Biochemist: The target is a lipoyl-binding domain-containing protein from the Terrabacteria group, possibly just one domain of it. Where does our 93-residue minibinder sit?

Structural biologist: Its first strand pairs with the target's C-terminal stretch, while the following loop and second helix meet neighboring target strands and loops. All structures and binding outcomes here are computed, so experiments might disagree.

Biochemist: The target sequence is: MPDLEGAEEITIGAWSKKKGDHVNEGETLLEALTDKVNAEIPSPVSGVVEELLLEEGDPVSPGQPIAKVSLD

The starting binder, our first parent sequence, is: SNFSRVNGRPVFTLFIPSSEPEDLIPVLREFIRAAENEEEPVEETEANVKIAAYSLRLVRRKHRGDERKREAVRRAERLFAELERAVERRRRQ

Backbone model:
Amino acid sequence: MPDLEGAEEITIGAWSKKKGDHVNEGETLLEALTDKVNAEIPSPVSGVVEELLLEEGDPVSPGQPIAKVSLD
Amino acid sequence: SNFSRVNGRPVFTLFIPSSEPEDLIPVLREFIRAAENEEEPVEETEANVKIAAYSLRLVRRKHRGDERKREAVRRAERLFAELERAVERRRRQ
Repeated sequence: MPDLEGAEEITIGAWSKKKGDHVNEGETLLEALTDKVNAEIPSPVSGVVEELLLEEGDPVSPGQPIAKVSLD
Repeated sequence: SNFSRVNGRPVFTLFIPSSEPEDLIPVLREFIRAAENEEEPVEETEANVKIAAYSLRLVRRKHRGDERKREAVRRAERLFAELERAVERRRRQ
């Protein structure tokens, strides 16, 4: 059973950071494209990007892992 | 909760924020349990608050004025307040 019934279609539009980059809390991490809005998604934490789990153009569901960040 | 480290620093898995309150509610419940877990570092519980706050902001924005979602949004809001209190209790101890 999908846990996102009625979920928006979301696509990774652009990453603003790559593996090894530092990101500050509030700094844009990626741009997501949805069927209702295009949104810059800020990082909720400060840290170093360890892994990007999806590529630009990939579909993604809400709640799906997108990145791993080592916290400051 | 899932917790890993790189060079002694906690590694956190970021998720695409949910804009649906029904999806956020179980996440908030898990974050509350994690905040009350003595084995989890306080830094992770603080990061969980930030993730939940962002998601709740999206939920509130998307469903503003939608009567069908009102109860679920209010439930998510109450759980978020509970999460904040749980993390605050951790910090004061």

What's the binding verdict on its D23A and I51K double mutant?

Structural biologist: No real change is predicted, so the parent sequence stays. Binder position 23, in the first helix, has no lasting target contact as aspartate or alanine. In the second helix, I51 rests against target P44, and lysine gives that up. Binder Y54 also loses target P42, yet the pair carries no evident cost.

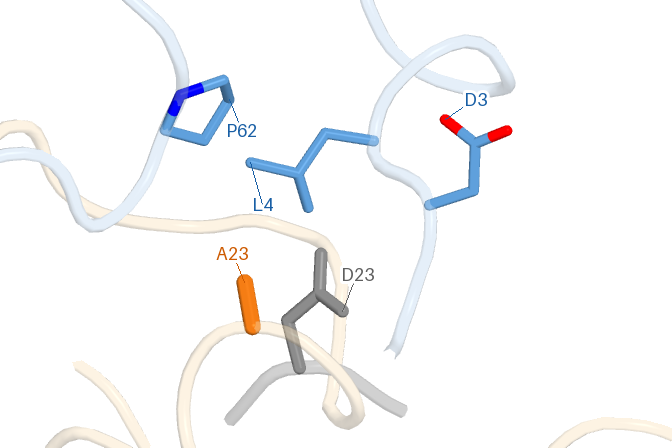
Binder mutation D23A with target D3, L4 and P62, showing the old side chain in gray, the new one in orange and target residues in blue. Dashes in these pictures mark polar contacts in a single prediction; only those that persist from model to model count as bonds in the text.

Biochemist: Is D23E a favorable mutation?

Structural biologist: It is predicted to be neutral and isn't kept. The longer glutamate brings its negative charge near target E5. Like charges repel, but this encounter seems to matter little.

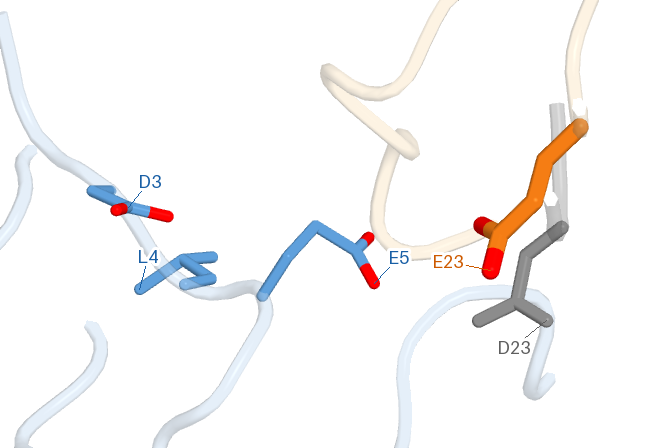
Binder mutation D23E with target D3, L4 and E5.

Biochemist: Is complex formation favored or disfavored by S18V with E71G?

Structural biologist: Neither, by prediction, so both are left behind. Binder S18, in the loop after the strand, only grazes target P62, whereas valine settles against it. Binder position 71, in the third helix, stays out of the interface either way. Binder D23 also comes near the like-charged target E5.

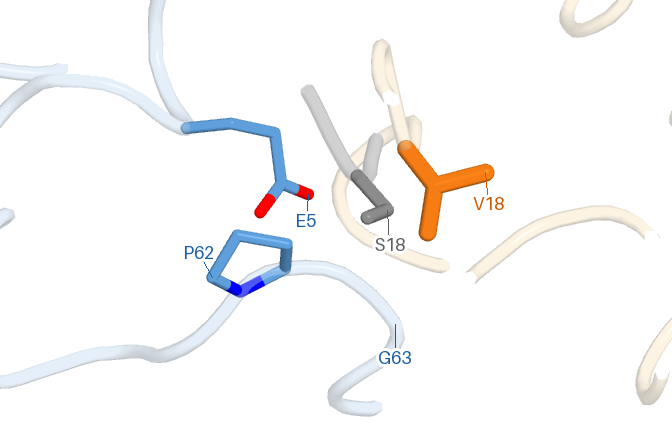
Binder mutation S18V with target E5, P62 and G63.

Biochemist: Which direction does binding move with I16R?

Structural biologist: Predicted binding stays flat, and the parent sequence stands. Binder I16, just past the strand, lies against target I10, V60, P62 and I66. Arginine trades I66 for target S61 and adds a hydrogen bond to the V60 backbone, keeping the main-chain bonds to target G63 and Q64. Its long aliphatic stem may stand in for isoleucine.

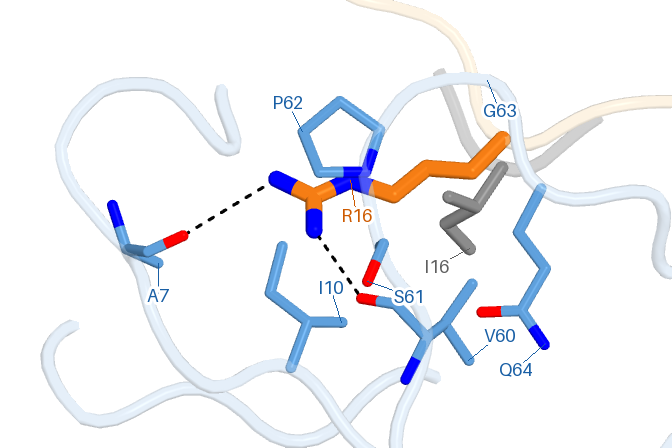
Binder mutation I16R with target I10, V60, S61, P62, G63 and Q64.

Biochemist: What's the verdict on I16Y?

Structural biologist: Favorable, with stronger predicted binding, and this mutant becomes the parent sequence. Tyrosine also trades target I66 for S61 and retains the other contacts, but it reaches target A32 and I41 too. Neither isoleucine nor arginine does that, so I infer that the broad ring covers this largely hydrophobic patch more fully.

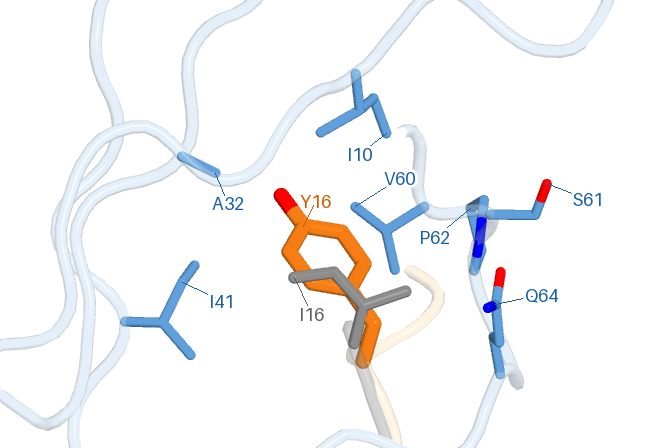
Binder mutation I16Y with target I10, A32, I41, V60, S61 and P62.

Biochemist: Could you say whether P17W, next door, is favorable?

Structural biologist: It is strongly unfavorable in the prediction, so proline stays. Binder P17 leans on target I41. The tryptophan mutant can't be placed reliably on the target, leaving no contacts to interpret. Proline may hold the loop in shape, or tryptophan may be too bulky, but both are conjecture.

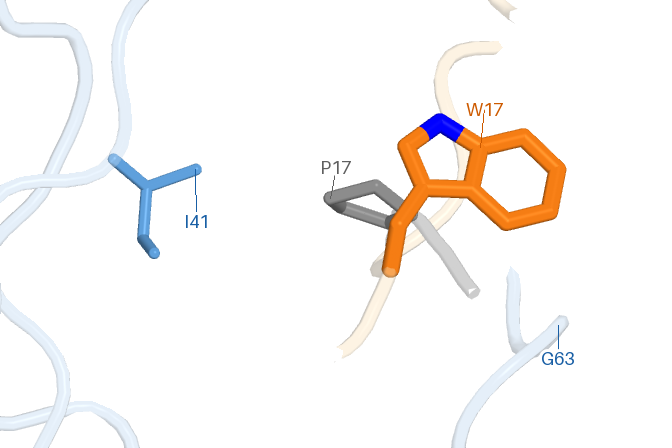
Binder mutation P17W with target I41 and G63.

Biochemist: Does F15L favor or disfavor complex formation?

Structural biologist: Neither, as modeled, and the parent sequence keeps F15. At this strand position, both side chains lie across target G63, Q64 and P65. The smaller leucine covers the same stretch, suggesting that an aromatic ring isn't required.

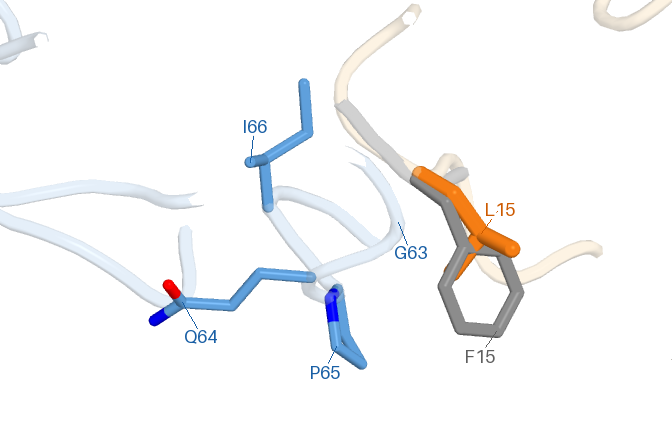
Binder mutation F15L with target G63, Q64 and P65.

Biochemist: Which way does binding go with Y54F?

Structural biologist: It is expected to stay level, so Y54 remains. Either ring, projecting from the binder's second helix, rests on target P42. The mutation removes only the hydroxyl, which apparently contributes little here.

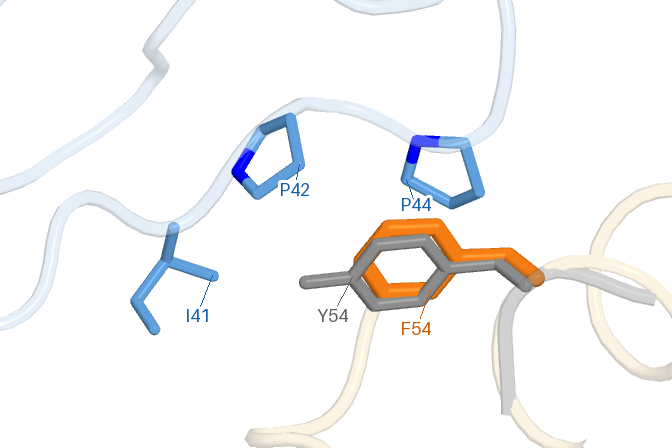
Binder mutation Y54F with target I41, P42 and P44.

Biochemist: What's the binding verdict on L14Y?

Structural biologist: Much stronger binding is predicted, and L14Y joins the parent sequence. In the binder strand, leucine touches target P44 and V69. Tyrosine keeps P44, leaves V69, and reaches target L29, I41 and I66, while hydrogen bonding to the backbone of target P42. Main-chain pairing with target I66 and A67 persists.

The likely advantage is a ring that fills a hydrophobic recess and carries a hydroxyl to a polar partner. Neighbors adjust too: binder F12 exchanges target L71 for P44 and V45, and binder Y16 gains target I66, while binder V11 and T13 lose target E50 and P65, respectively.

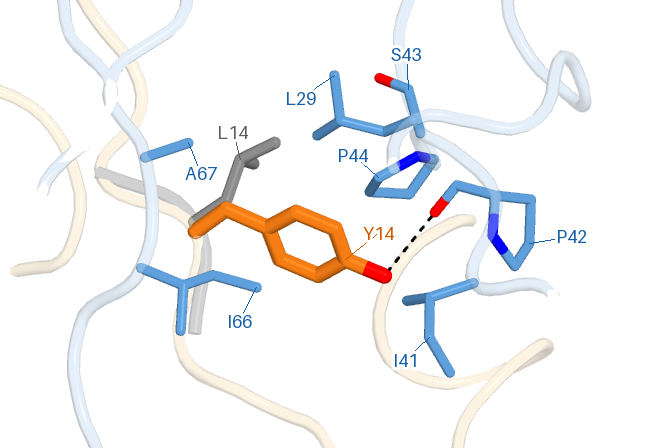
Binder mutation L14Y with target L29, I41, P42, P44 and I66.

Biochemist: Is P10Y together with Y14W favorable?

Structural biologist: No, predicted binding is far weaker, and neither is kept. At binder position 10, early in the strand, tyrosine preserves proline's contact and backbone hydrogen bond with target L71. Binder W14 meets the same hydrophobic residues as Y14 but lacks the hydrogen bond to target P42, and binder V11 loses target S70. I suspect the missing bond and the larger ring, though this mutant can't separate the two mutations.

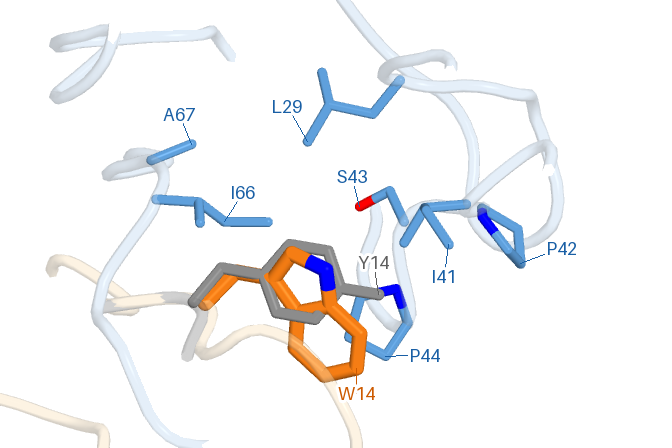
Binder mutation Y14W with target L29, I41, P42, P44 and I66.

Biochemist: Is complex formation favored or disfavored by I51Q?

Structural biologist: Favored, according to the prediction, so Q51 enters the parent sequence. Like isoleucine, and unlike the earlier lysine, glutamine stays against target P44. Elsewhere, binder V6 gains target E50, and target L71 nestles against binder R9 and F12 in place of F3 and P10. A neutral polar group may suit this spot, but the unchanged local contact doesn't explain the gain.

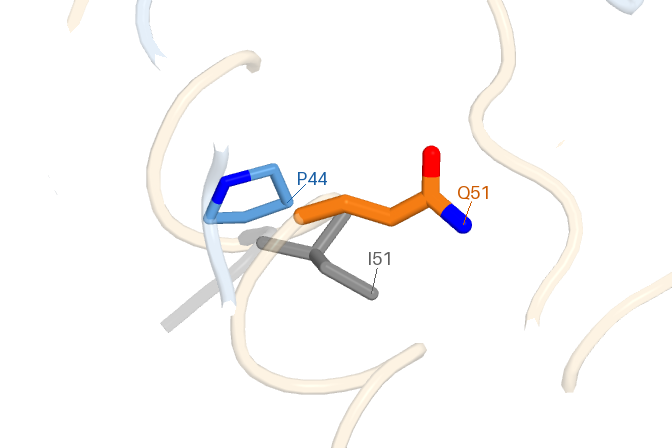
Binder mutation I51Q with target P44.

Biochemist: Which direction does binding move with Y54L?

Structural biologist: Sharply downward in the prediction, so tyrosine stays. Leucine still touches target P42. Binder Y14 gains contact with target A67, but binder F12 no longer rests on target V69, nor binder D23 on target P62. Since phenylalanine is tolerated at 54, I infer that a flat aromatic face against the target's proline ring matters, and a branched side chain is a poor substitute.

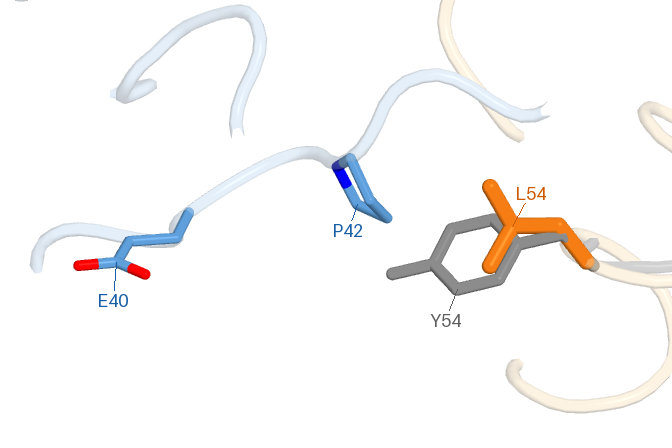
Binder mutation Y54L with target E40 and P42.

Biochemist: What's the verdict on P10H with S18L?

Structural biologist: Indifferent: computed binding is about the same, and the parent sequence is unchanged. Histidine keeps the backbone bond to target L71 and also lies against that residue. Leucine makes fuller contact with target P62 than serine does. Binder K50 gains target P44, while binder F12, Y14 and D23 lose packing against target V69, P42 and P62, respectively. The gains and losses may cancel.

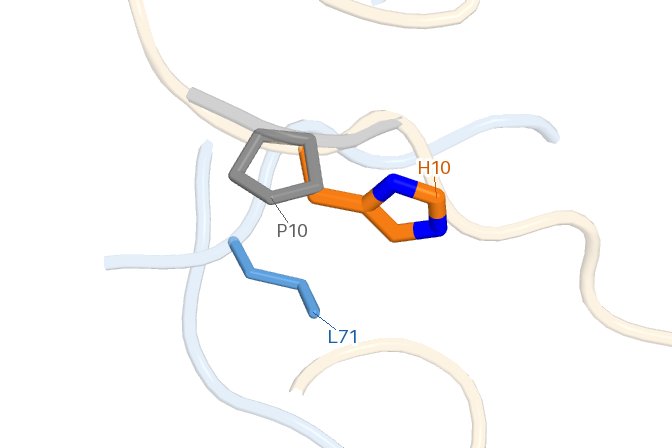
Binder mutation P10H with target L71.

Biochemist: Is F15L combined with E44V a favorable change?

Structural biologist: Yes, stronger binding is predicted, and both pass into the parent sequence. Leucine again matches phenylalanine's contacts with target G63, Q64 and P65. Binder position 44, in the second helix, only brushes target L71 as glutamate or valine, and binder F12 loses its packing against target V69.

F15L alone is neutral in an earlier parent sequence, which hints at a role for removing the glutamate's charge. But the background differs, E44V isn't seen alone, and the contacts offer no clear explanation.

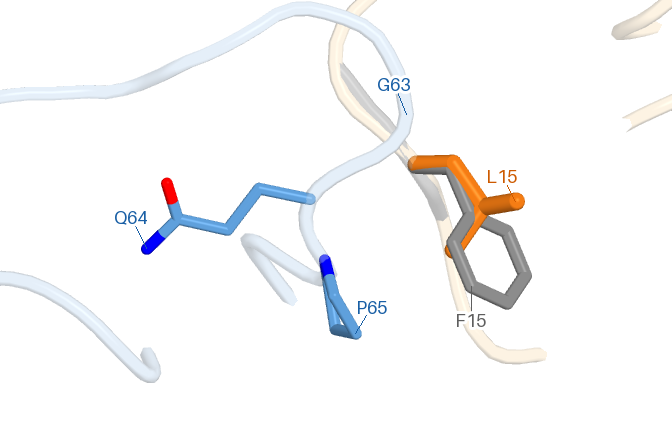
Binder mutation F15L with target G63, Q64 and P65.

Biochemist: Do T13V and L15P together favor or disfavor the complex?

Structural biologist: Formation is predicted to be unaffected, and neither is carried forward. In the binder strand, V13 keeps threonine's contact with target P65 and adds target K68. Binder P15 retains target G63 but loses Q64 and P65, and binder Y14 loses packing against target P42. Proline often disrupts strands, so it may be tolerated because it sits at this strand's end, or valine may compensate.

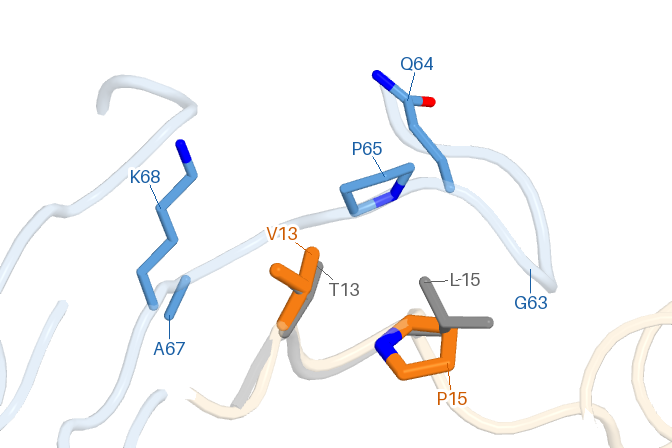
Binder mutations T13V and L15P with target G63, Q64, P65 and K68.

Biochemist: Which way does binding move with V11N?

Structural biologist: Predicted binding falls steeply, so valine stays. Binder V11 lies against target K68 and S70, whereas asparagine keeps only K68. Binder R9 loses its hydrogen bond to the backbone of target L71, and binder V6 and Y14 lose packing against target E50 and P42, respectively. Beta-branched valine suits a strand much better than asparagine, so the mutation may loosen the pairing beyond its own position.

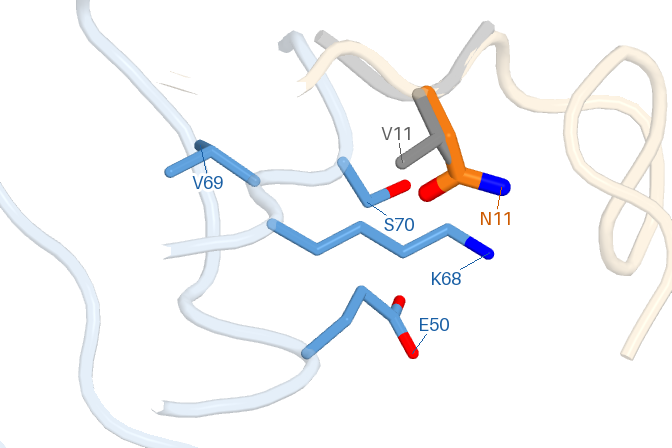
Binder mutation V11N with target E50, K68, V69 and S70.

Biochemist: Which mutant ranks best overall?

Structural biologist: The one carrying L14Y, F15L, I16Y, E44V and I51Q. Its predicted binding is far better than the starting binder's, and its interface is modeled with confidence.

Its sequence is: SNFSRVNGRPVFTYLYPSSEPEDLIPVLREFIRAAENEEEPVEVTEANVKQAAYSLRLVRRKHRGDERKREAVRRAERLFAELERAVERRRRQ

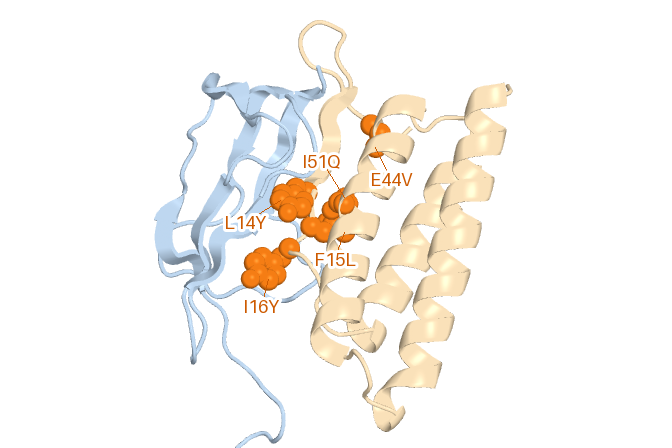
The whole final complex, with the target in pale blue, the binder in pale orange and side chains that differ from the start as orange spheres.

Biochemist: So what does this target want from a binder?

Structural biologist: The predictions favor a strand and adjoining loop whose backbone, at binder positions 10, 12, 14 and 16, pairs with the target between G63 and L71. Tyrosine is preferred at binder 14, reaching target L29, I41, P44 and I66 and bonding to the P42 backbone, and at binder 16, spanning the patch around target I10, A32 and V60.

Around those, they favor valine at binder 11, proline at 17, glutamine at 51 against target P44, and an aromatic ring at binder 54 against target P42. Binder F12 adds hydrophobic contact and binder K50 forms a salt bridge with target E25, though neither is varied. Binder L15 and V44 are favored as a pair, while positions 15, 18 and 23 appear fairly tolerant.

The binder changes to avoid, on these predictions, are asparagine at 11, tryptophan at 17, leucine at 54, and tryptophan at 14 combined with tyrosine at 10.